# Designing an antibody Fv against an Xre/MbcA/ParS antitoxin

The target is an antitoxin Xre/MbcA/ParS toxin-binding domain-containing protein from Hyphomicrobiales, possibly just one domain of it.

Target sequence: MTYSGRPAPDTDAAQLLLDNNAKARALFFAEWPCLTSMQISEAAVHGSKNPSMATSRWKSGGKIFSVEHKGMEFFPAFQFQDGQPHETIGRVLSVLGKRKTGWQMAFWLTSPNGWLDGKRPAECLNDVDAVVGAAAEEAQTIVG

Starting Fv: VH: QVQLQESGAELVRPGASVKLSCKASGYTGSFQADNWVKQRPGQGLEWIGNIFINLGYTNYNQKFKDKATLTVDKSSNTAYIQLSSPTSEDSAVYYCTRQHDLQFYWGQGTTLTVSA VL: DIQLTQSPALMSASPGEKVTMTCSASSSVDFLYWYQQKPRSSPKPWIYLTSNLASGVPARFSGSGSGTSYSLTISSMEAEDAATYYCQQRSQSHQTFGGGTKLELK

Folding the sequences together gives this model.
Amino acid sequence: MTYSGRPAPDTDAAQLLLDNNAKARALFFAEWPCLTSMQISEAAVHGSKNPSMATSRWKSGGKIFSVEHKGMEFFPAFQFQDGQPHETIGRVLSVLGKRKTGWQMAFWLTSPNGWLDGKRPAECLNDVDAVVGAAAEEAQTIVG
Amino acid sequence: QVQLQESGAELVRPGASVKLSCKASGYTGSFQADNWVKQRPGQGLEWIGNIFINLGYTNYNQKFKDKATLTVDKSSNTAYIQLSSPTSEDSAVYYCTRQHDLQFYWGQGTTLTVSA
Amino acid sequence: DIQLTQSPALMSASPGEKVTMTCSASSSVDFLYWYQQKPRSSPKPWIYLTSNLASGVPARFSGSGSGTSYSLTISSMEAEDAATYYCQQRSQSHQTFGGGTKLELK
């Protein structure tokens, strides 16, 4: 579970939260492949995809999201199908993208979800309506 | 659950290109990478490289970048390793391996023998 | 590239003995992985994320370490533990195996 925006009562508690976030991010990278923009661009060219496609264009167009890890930008690989952004990711971002940071989005997509009968959204992206429905329910629980 | 089935043993002459396969069944998650590992008789494990099934993106151990070519056929969920210009140094067992949910699956290994 | 050095390369232990083998990395890694291999068999996942036992691994095994220094420990040697153990690091773009520790029954 990831905390966002919760105030810490003192310096020791703040450092403990930062340590836990760092551990959670390392665990994420150990389980979920993540690629740099350069790696994604190289894969798109190799897959006979349009070589002009770039992660910056997809990200600014709301089709993919990134996470920052150890000062570098990474893109979780589950966002892509056949070298292109998965449709469901863009739909989820249209519902949740302004309400979650990149890391909050990554953890939401990879956590068991009660609206999906305990499945993780990232593992059932082809069930577009179910995953987008779960995103809509998540958006209703976020006041802001 | 996930099973990795590798192609059968191969005996080839030096210089005759060879292509080994690894077919995954069960859960096959399209965002994962298939890794290839070499083990010569009586020796340790060497990581050759990996390929992301859905992206086609590859990473190679520099030692093998001019020896091995990794490809995938997404429709059959099969990964391939092609070895160029084999020599006796390439005689080894070749394993494919994949991680899913922090579970690590290994194929049974394919023995390649390059005749002297 | 991160090099992994396992020590010792070869060791023996009697049943009931505590066994400890090490894996040193040339630079810091987040997690270390261990595999057990017996003759004519593929490597079996043994320990993942430094300290977690893979399914079916006896509780007498443990893993520990951080940064560049890691170890695998068997609290009480059993005959079936005789095998070769490999460590591995799994960075996003490159993976490395240690040279292995062969553990024999004394």

The site spans a helix carrying A26 to E31, the loop from W32 to L35, a helix carrying Q39 and A43, the stretch from F74 to G83, and a patch around R120 and E123.

Binder residues are prefixed H: (heavy) or L: (light), target residues have no prefix, and numbering is sequential along each chain. Each variant is compared with the parent, the best design so far. All structures and effects come from computation, not experiment.

## L:D30→M

L:D30→M underperforms in silico, so the starting design remains the parent. In CDR-L1, aspartate rests against A26 and forms a salt bridge with K70. Methionine keeps the A26 contact but, being neutral, cannot pair with the lysine, which may contribute to the loss.

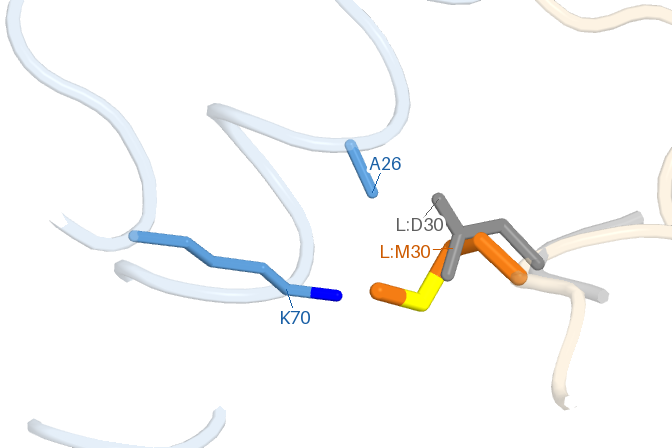
L:D30→M beside A26 and K70, with the old side chain gray, the new one orange and target residues blue. Each close-up shows one of several predicted models, with close polar atoms joined by dashes; a bond that most other predictions lack is treated as absent in the text.

## H:T58→A, L:F31→L and L:S91→D

Together these changes are computed to be strongly unfavorable and are dropped. In CDR-L1, L:F31 lies across A26, L27 and A30, whereas the smaller leucine misses L27. Neither of the other positions makes lasting contact before or after, though indirect effects remain possible.

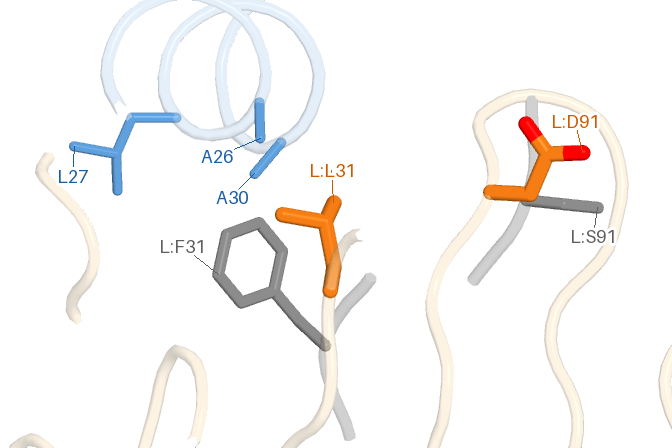
L:F31→L and L:S91→D, with A26, L27 and A30.

## H:Y57→H and L:Q92→M

This pair underperforms in silico and is set aside. In CDR-H2, histidine keeps the tyrosine's packing against Q39, E42 and A43, and hydrogen-bonds to the Q39 backbone. In CDR-L3, methionine touches F29 and F74 but cannot make the glutamine's hydrogen bonds to the F29 and C34 backbone, a plausible cost.

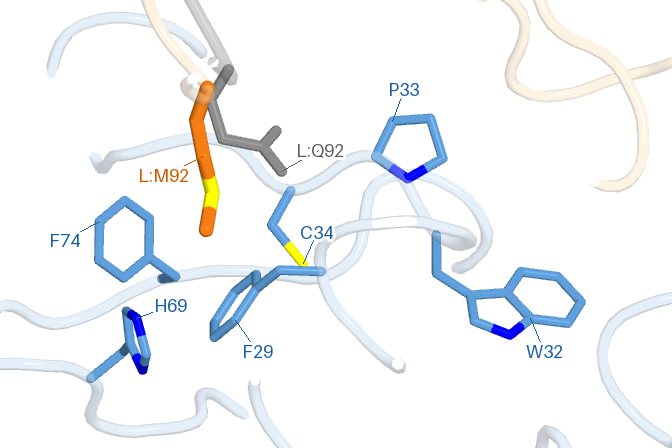
L:Q92→M near F29, C34 and F74.

## H:L55→T and L:Y33→F

The combination is computed to be unfavorable, and the parent stays. H:L55 in CDR-H2 packs against F80, while the shorter, more polar threonine only grazes F80 and G83. Phenylalanine loses the faint contact of L:Y33 with A30. Reduced hydrophobic packing at F80 is a likely cause, but is not isolated.

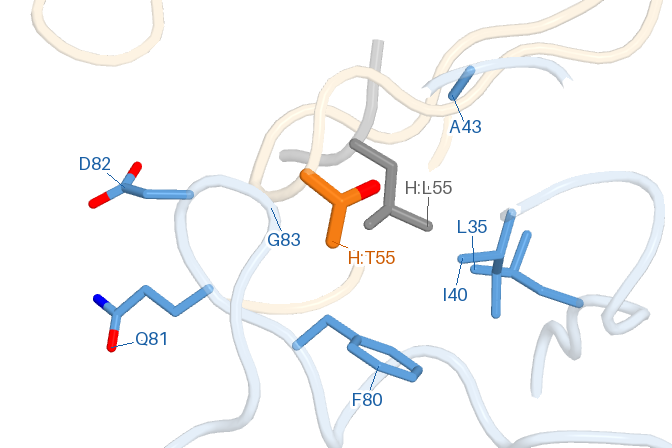
H:L55→T with L35, A43, F80 and G83.

## L:L49→I

L:L49→I is computed to be neutral and is not kept. Both isomers offer L27 a similar nonpolar surface from CDR-L2, so branching appears to matter little here.

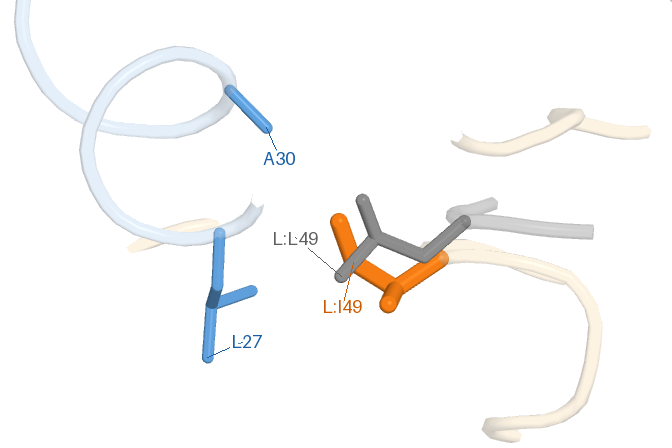
L:L49→I beside L27 and A30.

## H:F31→W, L:F31→L and L:S93→L

This variant underperforms severely in silico and is discarded. In the parent, H:F31 of CDR-H1 nestles among W32, A77 and F78, L:F31 covers the helix around L27, and L:S93 brushes Q39. The variant yields no reliable binding geometry, so its contacts cannot explain the result.

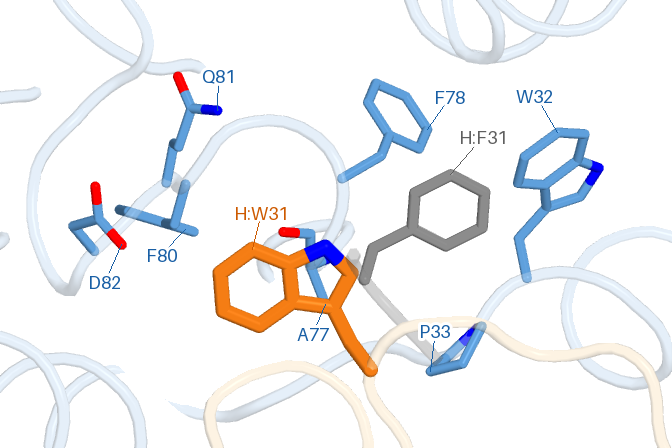
H:F31→W near W32, A77 and F78.

## H:L55→I and L:D30→E

The pair outperforms the parent in silico and replaces it. H:I55 keeps F80 and also reaches L35 and A43, while L:E30 keeps A26 without the K70 salt bridge. Elsewhere, H:Q99 gains a hydrogen bond to the E31 backbone, and H:F31 slips away from W32 and F78.

Broader hydrophobic packing by isoleucine may explain the gain, though neither change is tested alone. The K70 bridge is evidently dispensable in this combination.

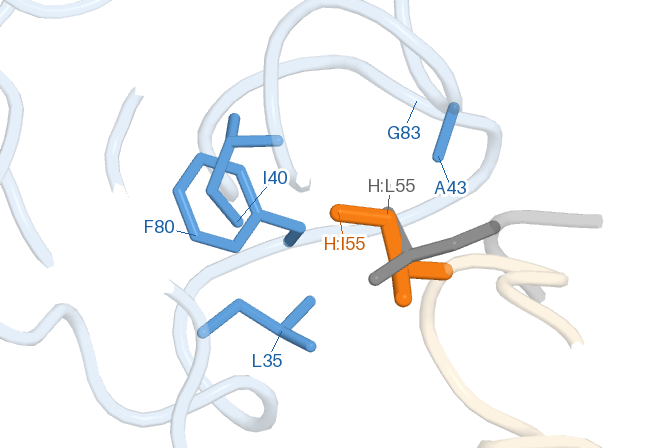
H:L55→I among L35, I40, A43 and F80.

## H:D101→Y, L:F31→V and L:Q92→V

These changes are computed to be highly unfavorable and are not kept. In CDR-H3, tyrosine trades the aspartate's salt bridge with R120 for a hydrogen bond to E123. L:V31 loses steady contact with the helix, and L:V92 touches C34 without the glutamine's backbone hydrogen bonds. The Fv shifts on the target, perhaps because these light-chain anchors are gone.

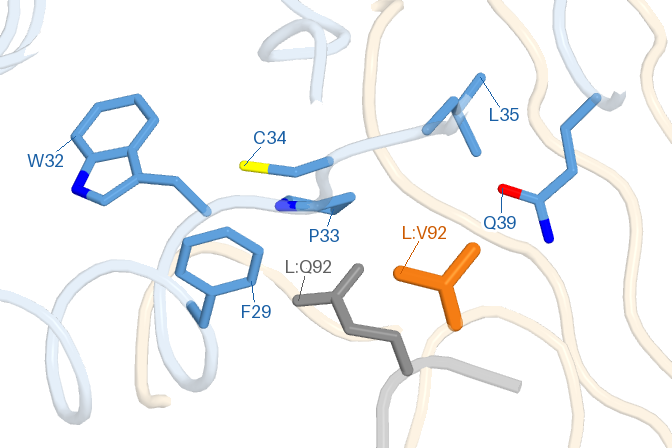
L:Q92→V with F29, W32, P33 and C34.

## H:Y57→H and L:F31→D

In silico, this pair underperforms by a wide margin, leaving the parent in place. H:Y57 had contacted L35, Q39, E42 and A43, but the variant cannot be placed on the target with confidence. Putting a charge against nonpolar A26, L27 and A30 is probably costly, although the histidine may share responsibility.

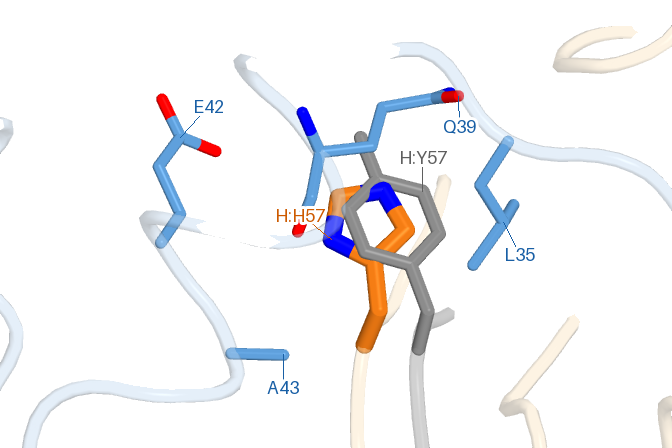
H:Y57→H near L35, Q39, E42 and A43.

## H:F52→Y

H:F52→Y performs on par with the parent in silico and is not adopted. Either ring in CDR-H2 packs against P33 and L35, so the hydroxyl seems merely tolerated. A new backbone hydrogen bond between H:N54 and D82 brings no clear benefit.

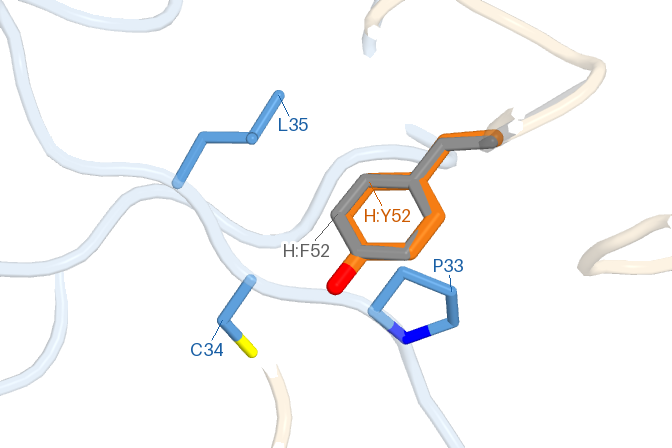
H:F52→Y beside P33, C34 and L35.

## H:Q32→Y and H:Y57→T

The two changes are computed to be unfavorable together and are dropped. In CDR-H1, H:Y32 keeps the glutamine's contacts with W32 and P33, adds F78 and hydrogen-bonds to the A122 backbone. H:T57 retains Q39 but gives up L35, E42 and A43. That lost coverage may outweigh the additions.

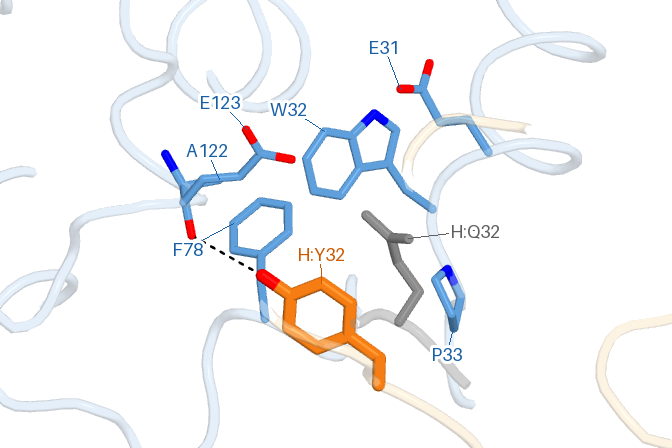
H:Q32→Y with W32, P33, F78 and A122.

## H:D101→R

H:D101→R outperforms in silico, making this variant the new parent. Aspartate pairs with R120 but sits close to the like charges of E31 and E123. Arginine forms salt bridges with these glutamates and packs its long chain against E31, W32 and R120. Matching the acidic residues apparently outweighs repulsion from R120. H:N54 also gains hydrogen bonds to the backbone of F80, D82 and G83.

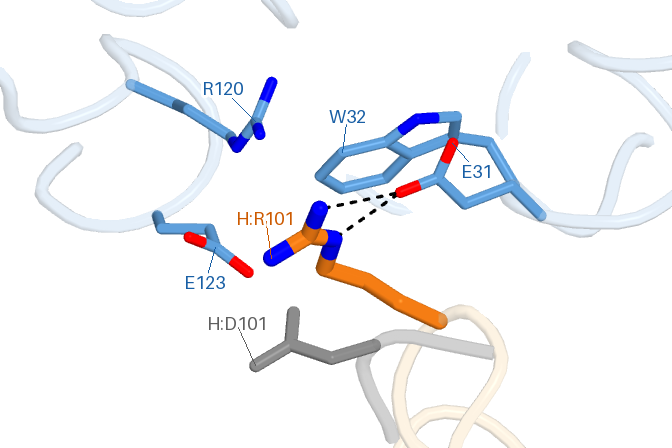
H:D101→R with E31, W32, R120 and E123, with the old binder overlaid on the new pose.

## L:F31→L

Alone, L:F31→L is computed to be unfavorable, so phenylalanine stays. Leucine touches only A30, leaving A26 and L27 uncovered. The helix face seems to need a broad ring, consistent with the earlier variants carrying leucine, valine or aspartate here.

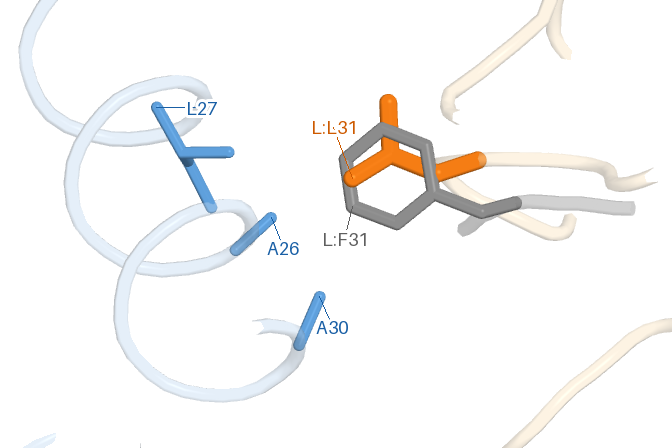
L:F31→L against A26, L27 and A30.

## H:Q32→Y

By itself, H:Q32→Y makes no clear difference in silico and is not retained. Glutamine touches P33, whereas tyrosine finds no stable partner. H:F31 regains F78, which may compensate.

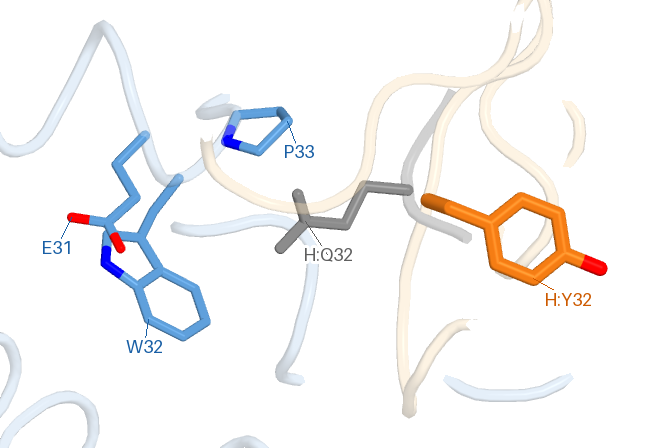
H:Q32→Y near E31, W32 and P33.

## H:G29→P, H:Q32→Y and H:Y57→V

This set is computed to be favorable, and all of it passes into the new parent. H:P29, like the glycine, makes no lasting contact, but may stiffen CDR-H1. H:Y32 now packs against P33 and hydrogen-bonds to the E31 backbone, while H:F31 engages W32, A77 and F78. H:V57 gives up E42 and A43 but, unlike the similarly sized threonine, keeps L35 as well as Q39.

Since tyrosine alone is neutral, the gain probably involves proline, valine or the combination.

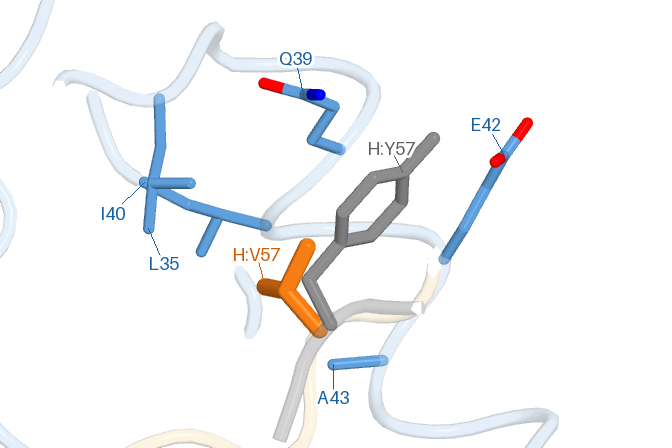
H:Y57→V with L35, Q39, E42 and A43.

## H:F52→M, H:V57→W and H:Q99→R

The variant underperforms in silico and is not carried forward. H:M52 keeps P33 and L35 but loses A77, H:W57 adds A43, and H:R99 preserves the glutamine's hydrogen bond to the A30 backbone. Meanwhile, H:F31 loses A77, and H:Y32 loses E31 and P33. This loosening of CDR-H1 may explain the result, but cannot be traced to one change.

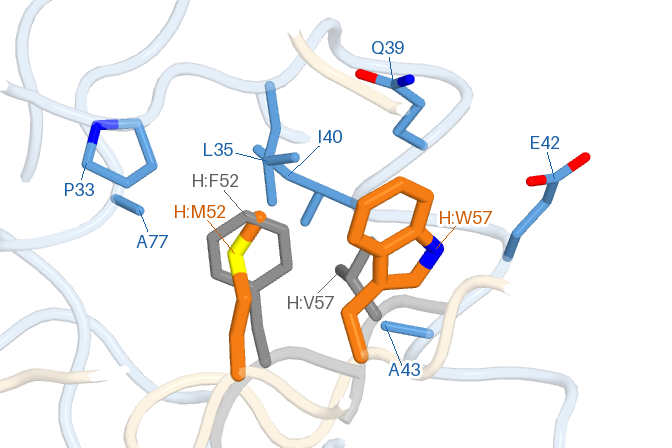
H:V57→W and H:F52→M with P33, L35, Q39, A43 and A77.

## The resulting design

The best design carries H:G29→P, H:Q32→Y, H:L55→I, H:Y57→V, H:D101→R and L:D30→E. It far outperforms the start in silico, with a confidently predicted interface.

Final Fv: VH: QVQLQESGAELVRPGASVKLSCKASGYTPSFYADNWVKQRPGQGLEWIGNIFINIGVTNYNQKFKDKATLTVDKSSNTAYIQLSSPTSEDSAVYYCTRQHRLQFYWGQGTTLTVSA VL: DIQLTQSPALMSASPGEKVTMTCSASSSVEFLYWYQQKPRSSPKPWIYLTSNLASGVPARFSGSGSGTSYSLTISSMEAEDAATYYCQQRSQSHQTFGGGTKLELK

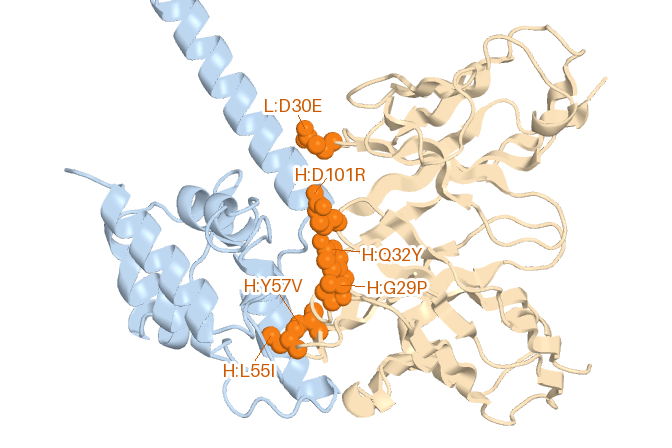
The final complex, with the target pale blue, the binder pale orange and side chains that differ from the start as orange spheres.

## What this target wants from a binder

The predictions favor aromatic rings on the nonpolar patches: L:F31 over A26, L27 and A30, H:F31 among W32, A77 and F78, and phenylalanine or tyrosine at H:52 against P33 and L35. Branched hydrophobic side chains suit H:I55 near F80 and H:V57 near L35, though both are supported only in combination with other changes.

Among polar positions, the clearest computed preference is arginine at H:101, facing E31 and E123. The favored design also hydrogen-bonds to the target backbone through H:Y32, H:N54, H:Q99 and L:Q92, and pairs framework H:K74 with D82.

Above all, the predictions argue against a smaller or charged side chain at L:31, and against methionine at L:30. More tentatively, they disfavor nonpolar replacements for L:Q92 and threonine at H:55 or H:57.